The target is acetoin reductase from *Streptococcus thermophilus*, a truncated chain.

Target sequence: MSKVAIITGAGQGIGFAIAKRLVEDGFRVGVLDYNAETAEKAVAELSADKAFAVVADVSKQAEVAAAFQKVVDHFGDLNVVVNNAGVAPTKPLDTITEEQFQLTFNINVGGVI

Starting nanobody, the first reference, numbered straight along its chain: QVQLVESGGGVVQTGDSLMLSCTVSGHISSNATLGWFRQTPRKQREFVAAILLAFDIPIYGNSVKGRFTVSRDNAKNMVYLRMNSLKPEDTAVYFCAVLDSTSFVTLKAEGWDYWGQGTQVTVSS

The predicted pose of the binder on its target:
């Protein structure tokens, strides 16, 4: 069964590279970006069956929650969140790091999920 | 050792509101997922709602979104499910649950670590 990931800031740059790698690894991905055109272009480059664009300003909790919900509605599950753009939680989380990227791979290799 | 105790279930009428509470005791990860599932006779447990603690973000099942709200009170180690506009189809045993993982989430019941005993909600016509 394909796993579902949401990547924040995934319309370009490092976020897009993560989304692309996850799709190559068999994930379905929510591409979250503040810019709708950027997110839609990213999804078109990935795979329409494996990628879904959602728009949110990561500084706005309600927008992020709505975007996450749309991904869940679309794919029916959620297994991994890659916080590349730094969703502002109550805990100190920052930009995506190499450790966060490796955690995604560890989940895949572990096979527990 | 994690223990979950639900309360607040009962018999209500169609259109009523009800709030379920769940006391969470023991140690869980600050990045855990807290949630609610429900079960009717002859059916598997259905995902209702969850809070991803790492992001303080709620997620809802299709059948309840717009009507139910999940929330948490960290000071009291409590998880709540406010259920508005109740329908007979919401009749079920409601379970509080914890997925105690920092790296994995799932909305499927089989992946969750700790479960309460459940509280019955019955919605009459």
């Amino acid at each position: 069964m394909s796993k579902v990931a949401i990547i924040t800031g995934a319309g370009q740059g490092i976020g897009f590279a993560i989304a692309k790698r996850l799709v190559e690894d068999g994930f379905r991905v929510g591409v979250l970006d503040y810019n709708a055109e950027t997110a839609e272009k990213a999804v078109a480059e990935l795979s329409a069956d494996k990628a879904f664009a959602v728009v949110a300003d990561v500084s706005k909790q309600a927008e992020v929650a709505a975007a996450f919900q749309k991904v869940v509605d679309h794919f029916g599950d959620l297994n991994v969140v890659v916080n590349n753009a730094g969703v502002a939680p109550t805990k100190p989380l920052d930009t995506i790091t190499e450790e966060q990227f490796q955690l995604t791979f560890n989940i895949n290799v572990g096979g527990v999920i | 050792q994690v223990q979950l105790v639900e309360s607040g279930g009962g018999v209500v009428q169609t259109g009523d509101s009800l709030m379920l509470s769940c006391t969470v005791s023991g140690h869980i990860s600050s990045n855990a997922t807290l949630g609610w599932f429900r079960q009717t006779p002859r059916k598997q447990r259905e995902f209702v709602a969850a809070i991803l603690l790492a992001f303080d973000i709620p997620i809802y099942g299709n059948s309840v979104k717009g009507r139910f709200t999940v929330s948490r009170d960290n000071a009291k180690n409590m998880v709540y499910l406010r259920m508005n506009s109740l329908k007979p189809e919401d009749t079920a045993v409601y379970f509080c649950a914890v997925l105690d993982s920092t790296s994995f989430v799932t909305l499927k019941a089989e992946g969750w670590d700790y479960w309460g005993q459940g509280t019955q909600v019955t919605v009459s016509s």

Every structure and every binding result here is computed from models of the two proteins together; none is a measurement.

## L52M/T106I

What happens when two side chains at the interface change their shape but stay uncharged? In the reference, L52 in CDR2 rests against the target's helix residue F68. T106 in CDR3 only grazes the target loop at D77, L78 and N79. The variant carries L52M and T106I together.

It ranks far worse, and the reference stays as it was. The model offers no reliable placement for either new residue, so there are no contacts to compare. Perhaps the longer methionine or the bulkier isoleucine fits poorly, but the pair can't be separated.

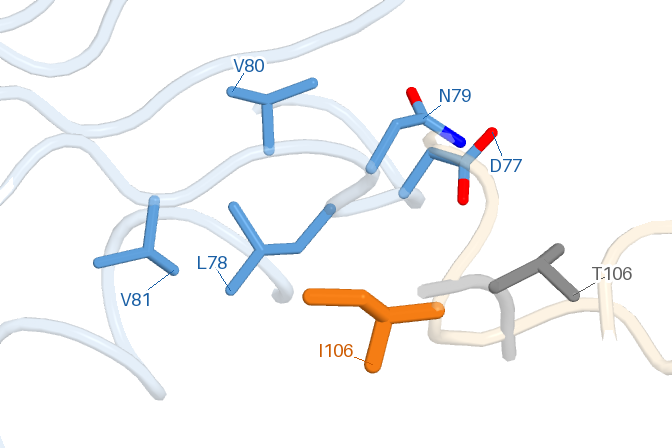
Close-up of T106I with target residues D77, L78, N79, V80 and V81; the old side chain is gray, the new one orange and the target's residues blue. In every panel, a dashed line is a polar contact in that particular model; the text goes by what most predictions agree on, which may be fewer bonds.

## S103V/L107H

Can CDR3 trade a greasy contact for a polar ring? L107 sits against the target's V72 and D77, and its backbone hydrogen-bonds to D77. S103, in the same loop, lightly meets the target's N79 and I107. The mutations are S103V and L107H.

The variant is predicted to weaken binding by a large margin, so neither mutation is kept. Again the model cannot place the new residues with confidence. One plausible reason is that histidine, more polar than leucine, is a poor neighbor for V72, though S103V may share the blame.

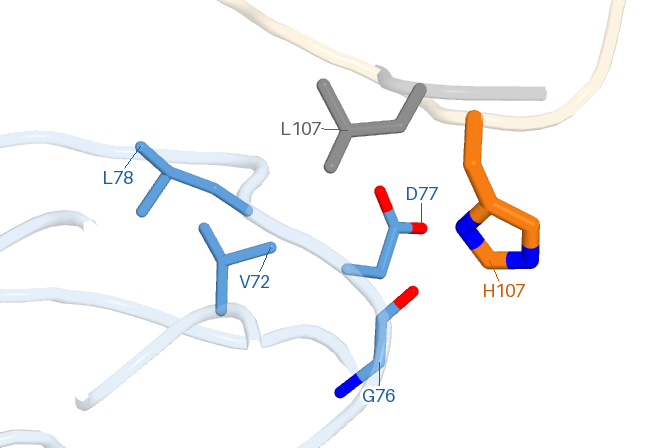
Close-up of L107H, laid onto the earlier design's pose, with target residues V72, G76, D77 and L78.

## N31E/F55Y

What does a negative charge in CDR1 add, alongside a hydroxyl group in CDR2? N31 has no steady partner on the target. F55 sits among the target's V81, N83 and V87, while its backbone hydrogen-bonds to Q61. The variant combines N31E with F55Y.

It ranks about level with the reference, which is retained. E31 gains a salt bridge to the target's K91, and Y55 keeps every contact F55 had. Tyrosine is still a large aromatic ring, which probably explains why the pocket accepts it. The new salt bridge brings no visible predicted gain.

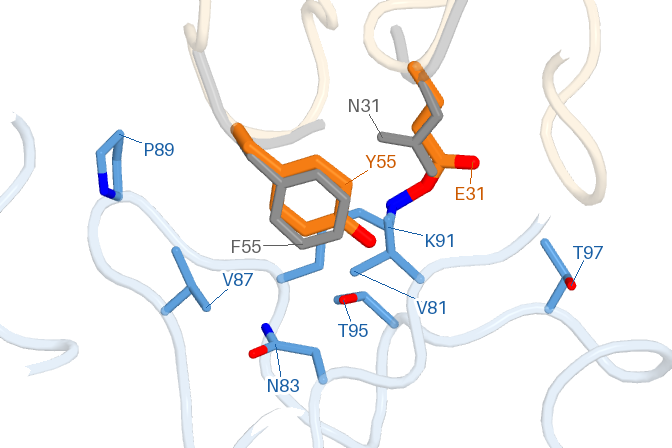
Close-up of F55Y and N31E with target residues V81, N83, V87, P89, K91, T95 and T97.

## F55L/L107F

Does the CDR2 pocket need a ring, or just something greasy? This variant takes the ring away from position 55 and puts one at 107, through F55L and L107F. The old F55 touches V81, N83 and V87; the old L107 touches V72 and D77.

The result ranks worse, and the reference is unchanged. The pose shifts. L55 leaves its former neighbors for F68 and L103, while F107 keeps its contacts and adds L78. D56 also gains a hydrogen bond to T90. A likely reason is that leucine, lacking the flat ring, fills the pocket less well, but F107 changes at the same time.

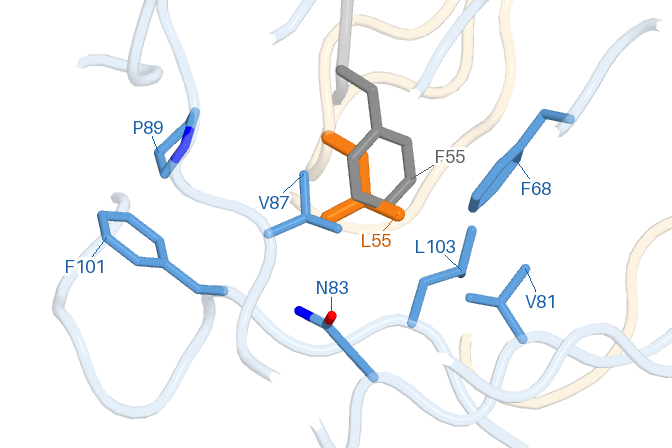
Close-up of F55L with target residues F68, V81, N83, V87, P89, F101 and L103.

## T102P/V105S

Should the middle of CDR3 be greasy or polar where it crosses the target's loop? V105 lies against L78 and N79, with backbone hydrogen bonds to N79. T102 touches nothing steadily. The mutations are T102P and V105S.

This variant ranks better and becomes the new reference, carrying P102 and S105. The pose shifts, P102 still has no steady contact, and S105 keeps the backbone bonds to N79 while giving up valine's greasy contacts. Small, polar serine may simply suit the neighborhood of polar N79. How much P102 contributes is unknown.

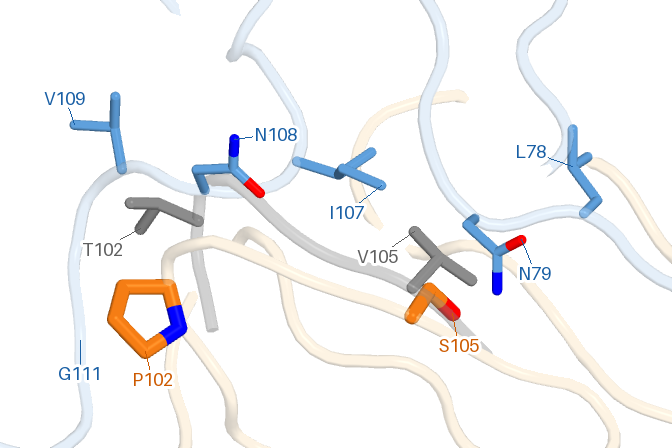
Close-up of V105S and T102P with target residues L78, N79, I107, N108, V109 and G111.

## H27R/L107A

How much side chain does position 107 need? L107 still rests against V72 and D77, with its backbone bonded to D77. H27, in CDR1, has no steady contact. The variant brings in H27R and L107A.

Predicted binding weakens greatly, and both mutations are dropped. A107 keeps D77 but loses V72, and R27 finds no partner. Nearby, F104 leaves K3 for L78, and S105 swaps its backbone bonds with N79 for a hydrogen bond to D77. Alanine is probably too small to offer much nonpolar surface here, though H27R cannot be ruled out as a cause.

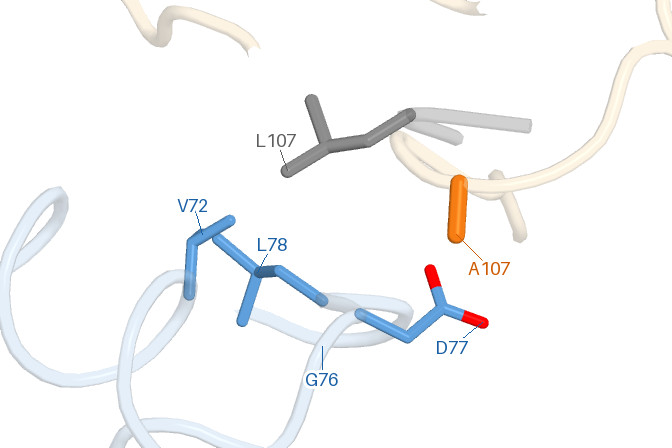
Close-up of L107A with target residues V72, G76, D77 and L78.

## I57L/S101R

If two side chains have the same atoms in a different arrangement, does the target notice? I57 in CDR2 lies on the helix residues V64, A65 and F68. The variant replaces it with leucine, I57L, and adds S101R in CDR3, where the serine has no steady contact.

It ranks worse, so the reference stands. L57 touches the same three residues, and R101 touches nothing steadily. The contacts listed don't explain the drop. The pose does shift, and either mutation could be responsible.

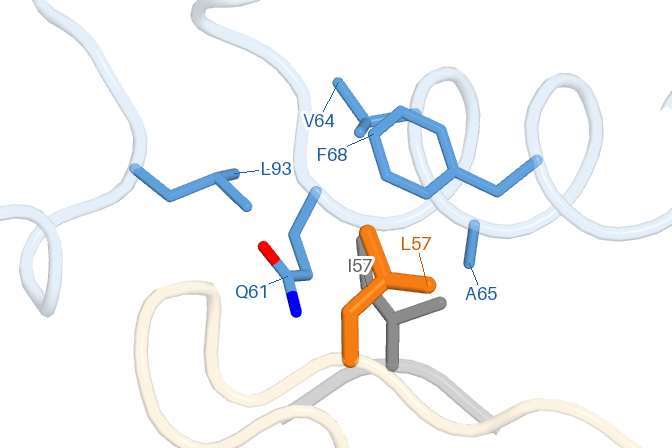
Close-up of I57L with target residues Q61, V64, A65, F68 and L93.

## S103E/F104G

What if CDR3 gives up a large ring and takes on a negative charge next door? F104 rests against the target's K3 and N79, while S103 has no steady contact. The mutations are S103E and F104G.

The variant is predicted to strengthen binding, and E103 and G104 join the reference. E103 forms a salt bridge with K3, lies against V80, and hydrogen-bonds to N79 through its backbone. G104 makes only slight contact with L78 and N79. Around them the loop resettles: S105 now hydrogen-bonds to D77, and T106 pairs backbone to backbone with L78. Opposite charges at E103 and K3 are the likeliest benefit, although the removal of F104 may also help.

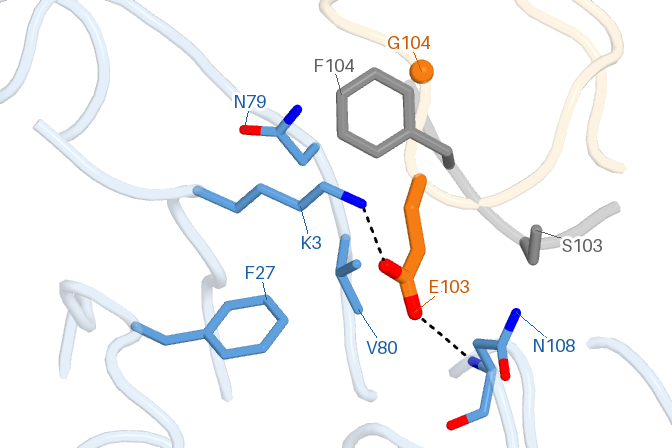
Close-up of S103E and F104G, with the old binder laid onto the new pose, and target residues K3, F27, N79, V80 and N108.

## S29G/E103D

Is the charge at position 103 enough, or does its reach count too? E103 holds K3 by a salt bridge and also touches V80. Here it becomes aspartate, E103D, alongside S29G in CDR1, where the serine has no steady contact.

The variant ranks worse, and E103 stays in the reference. D103 keeps the salt bridge and the backbone bond to N79, but no longer lies against K3 and V80. Aspartate is shorter by one carbon, so it probably covers less of the target. S29G touches nothing, yet its part in the result is untested.

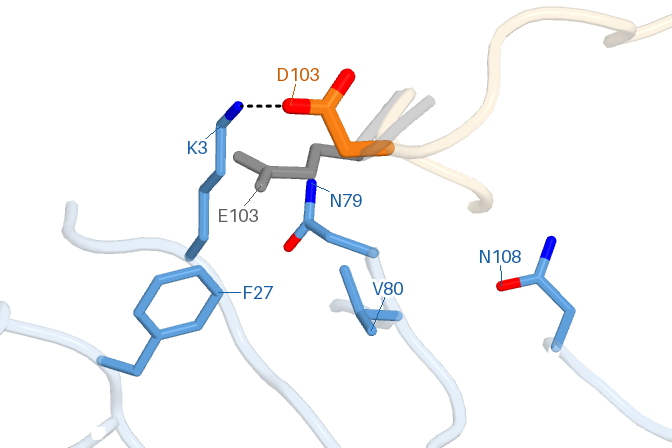
Close-up of E103D with target residues K3, F27, N79, V80 and N108.

## S30D/E103I

Could a charge in CDR1 stand in for the one in CDR3? S30 lightly meets the target's E99, and E103 holds K3. The variant carries S30D and E103I.

It falls far below the reference, which doesn't change. D30 does form a salt bridge with K91, but I103 has no steady contact at all. S105 returns to backbone bonds with N79 and loses D77, T106 loses its backbone bonds to D77 and L78, and D56 comes to rest against T90. Uncharged isoleucine cannot pair with K3, which is the likely cost, and the K91 bridge doesn't appear to repay it.

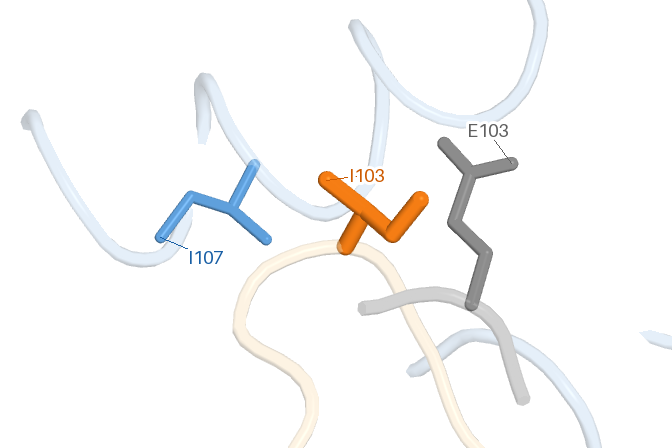
Close-up of E103I, with the old binder laid onto the new pose, and target residue I107.

## T106V/L107V

Now suppose two neighbors in CDR3 both become valine. T106 lies against L78, with hydrogen bonds from its side chain and backbone to L78 and from its backbone to D77. L107 rests on V72 and D77, its backbone also bonded to D77. What do T106V and L107V do to this stretch?

The variant ranks better and becomes the reference, now with V106 and V107. V106 keeps L78 and the backbone pairing there; V107 keeps only D77. The pose shifts, K108 gains a salt bridge with D77, and S30 comes to rest on Q100. A compact, nonpolar side chain at 106 probably suits L78, but the two valines were never tried apart.

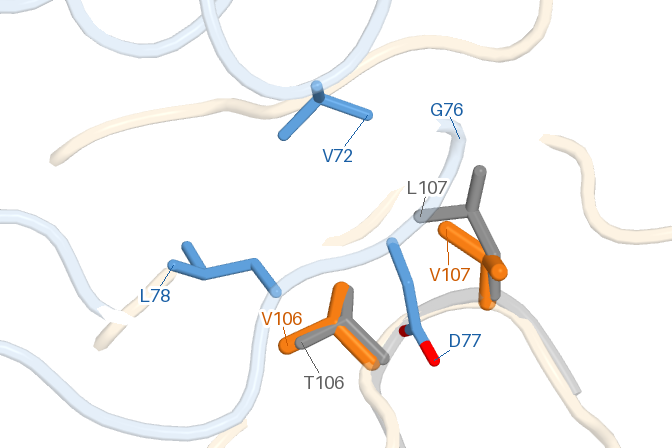
Close-up of T106V and L107V with target residues V72, G76, D77 and L78.

## G104Q/K108H

Does that salt bridge from K108 to D77 matter, and does G104 need to stay bare? G104 has only slight contact with L78 and N79. The mutations are G104Q and K108H.

The ranking hardly moves, and the reference is kept. Q104 adds a light touch on G110, while H108 loses the salt bridge and only skims M1 and D77. S30 also lets go of Q100. Histidine carries less positive charge than lysine, so the K108 bridge is probably not essential, unless Q104 quietly makes up for its loss.

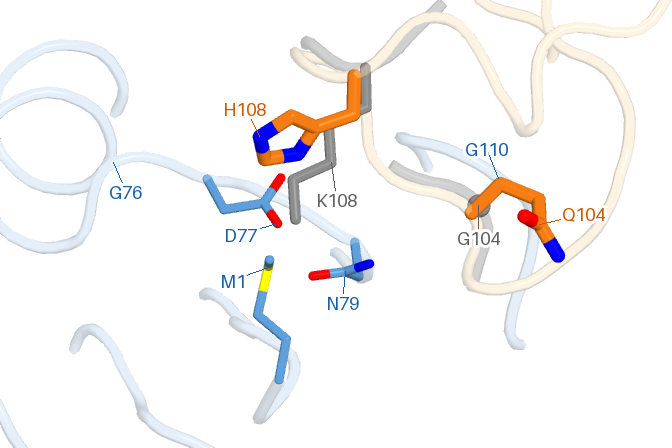
Close-up of G104Q and K108H with target residues M1, G76, D77, N79 and G110.

## P58I/I59M

How exact is the fit of CDR2 against the helix? I59 lies on F68 and V72; P58 just reaches A65 and Q69. The variant swaps in P58I and I59M.

Predicted binding is far weaker, and neither mutation is carried on. M59 keeps both contacts and even adds L78, while I58 touches what P58 did. Yet the pose shifts, and F55 trades V81 for A88 and P89. Longer methionine may push the loop out of place, though losing the proline could do the same.

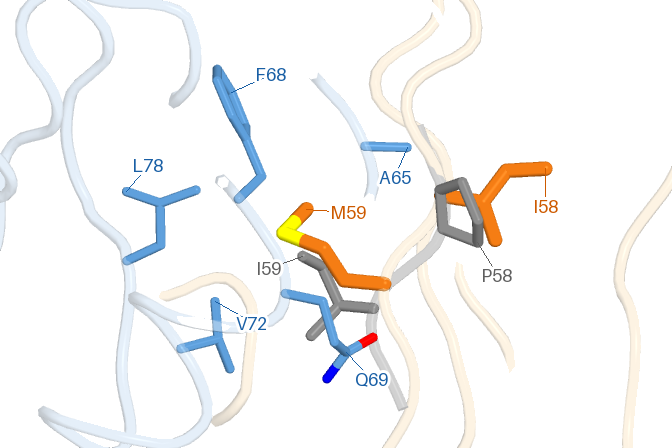
Close-up of I59M and P58I with target residues A65, F68, Q69, V72 and L78.

## I57M/G104L

Would a straight, flexible side chain serve at position 57? I57 now touches Q61, V64, A65 and F68, and G104 is still in light contact with L78 and N79. The variant has I57M and G104L.

It ranks worse, leaving the reference in place. M57 loses Q61 but keeps the other three, L104 contacts the same residues as the glycine, and S30 loses Q100. Methionine's different shape may fit the helix less closely, but a greasy residue at 104 could also be at fault.

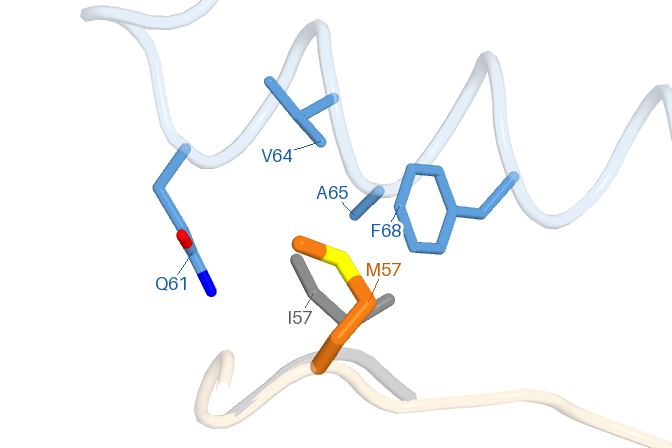
Close-up of I57M with target residues Q61, V64, A65 and F68.

## S29T/G104E

What does a second negative charge do beside E103? G104 makes its usual light contacts, and S29 has none that last. The mutations are S29T and G104E.

This variant comes out about even, so the reference carries on. E104 has the same slight contact with L78 and N79, T29 finds no partner, and S30 again loses Q100. With so little contact at 104, the added charge probably has little to act on.

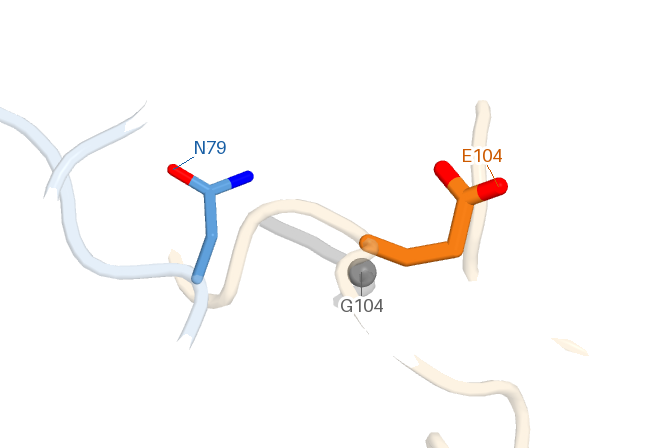
Close-up of G104E with target residue N79.

## E103I/S105V

Can greasy residues replace the polar pair in CDR3? E103 holds K3, touches V80 and bonds to N79 through its backbone; S105 hydrogen-bonds to D77. Both give way here, through E103I and S105V.

The variant ranks far worse, and the polar pair remains. Neither new residue can be placed reliably. Both replacements lack the groups that met K3 and D77, which is a reasonable explanation, though not a proven one.

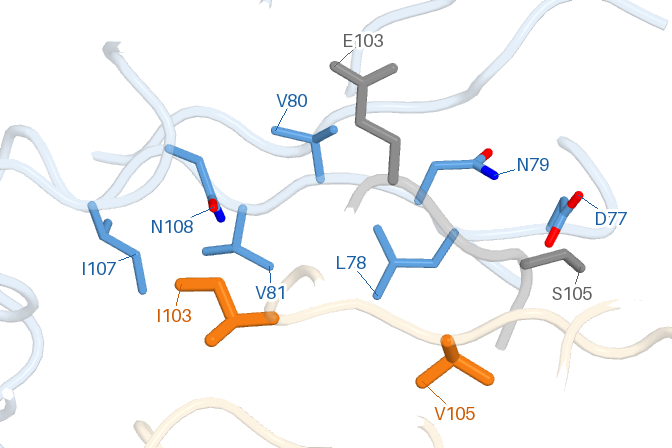
Close-up of E103I and S105V, laid onto the earlier design's pose, with target residues D77, L78, N79, V80, I107 and N108.

## S105T/V106M

What if the same stretch keeps its character but grows larger? S105 bonds to D77, and V106 lies on L78 with a backbone pairing. The variant carries S105T and V106M.

It is predicted to weaken binding severely, and the reference is untouched. T105 only skims D77 and N79. M106 keeps L78 but trades the backbone pairing for a backbone bond to D77. V107 gains a backbone bond to D77 and I59 reaches Q69, yet E103 loses K3, V80 excepted, and its bond to N79. The extra bulk probably disturbs the loop and costs the charge pair with K3.

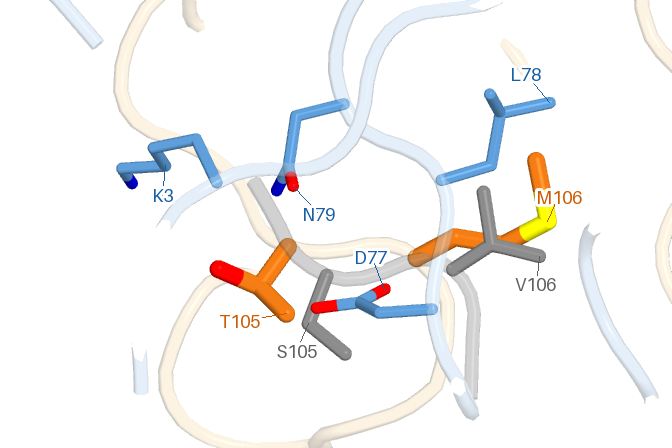
Close-up of V106M and S105T with target residues K3, D77, L78 and N79.

## F55G/I59S

Finally, how much does CDR2 depend on its greasy side chains? F55 fills the space by V81, N83 and V87, and I59 lies on F68 and V72. The mutations are F55G and I59S.

The variant ranks far worse, and the reference stands. The model gives no trustworthy position for either residue. Both changes strip away nonpolar bulk, the likely reason for the fall.

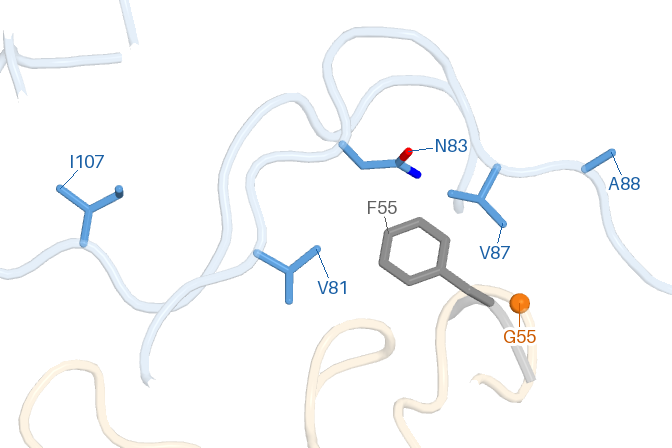
Close-up of F55G with target residues V81, N83, V87, A88 and I107.

## What this target wants

The best design is therefore the reference carrying T102P, S103E, F104G, V105S, T106V and L107V, all in CDR3. It is predicted to bind far better than the start.

Final design: QVQLVESGGGVVQTGDSLMLSCTVSGHISSNATLGWFRQTPRKQREFVAAILLAFDIPIYGNSVKGRFTVSRDNAKNMVYLRMNSLKPEDTAVYFCAVLDSPEGSVVKAEGWDYWGQGTQVTVSS

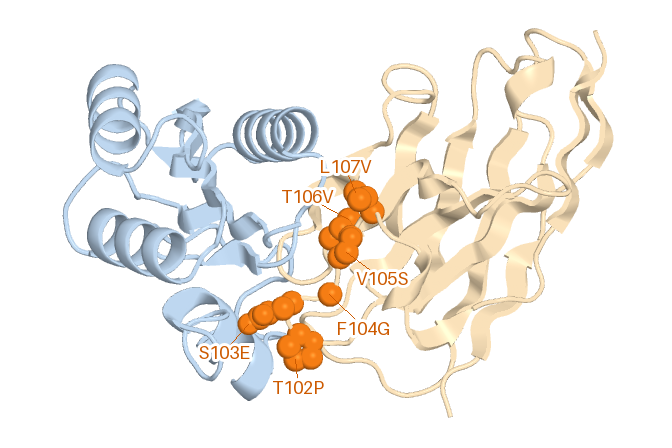
The whole final complex, with the target pale blue, the binder pale orange, and the side chains that differ from the start shown as orange spheres.

The predictions favor a greasy CDR2 and a more polar, compact CDR3. At position 55, keep a large aromatic ring near V81, N83 and V87: tyrosine holds level, while the variants with leucine and glycine fall. At 57 and 59, keep isoleucine against the helix around F68; every substitute tried there ranks worse, though always with a partner mutation. L52 also looks worth keeping, on thinner evidence.

In CDR3, position 103 wants a negative charge with glutamate's reach, facing K3. Aspartate does less well, and isoleucine fails twice. Position 105 favors small, polar serine near D77 and N79, and 106 favors valine against L78. Position 107 seems to want a modest nonpolar side chain, since valine appears in a winning pair, while histidine, phenylalanine and alanine appear in losing ones. Position 104 is forgiving: glycine, glutamine and glutamate rank alike, and only the leucine variant slips.

Avoid greasy replacements at 103, extra bulk at 105 and 106, and lost bulk in CDR2. Don't count on new salt bridges to K91, which bring no predicted gain in either variant that forms one. Since most mutations came in pairs, testing them singly would be the surest way to sharpen these lessons.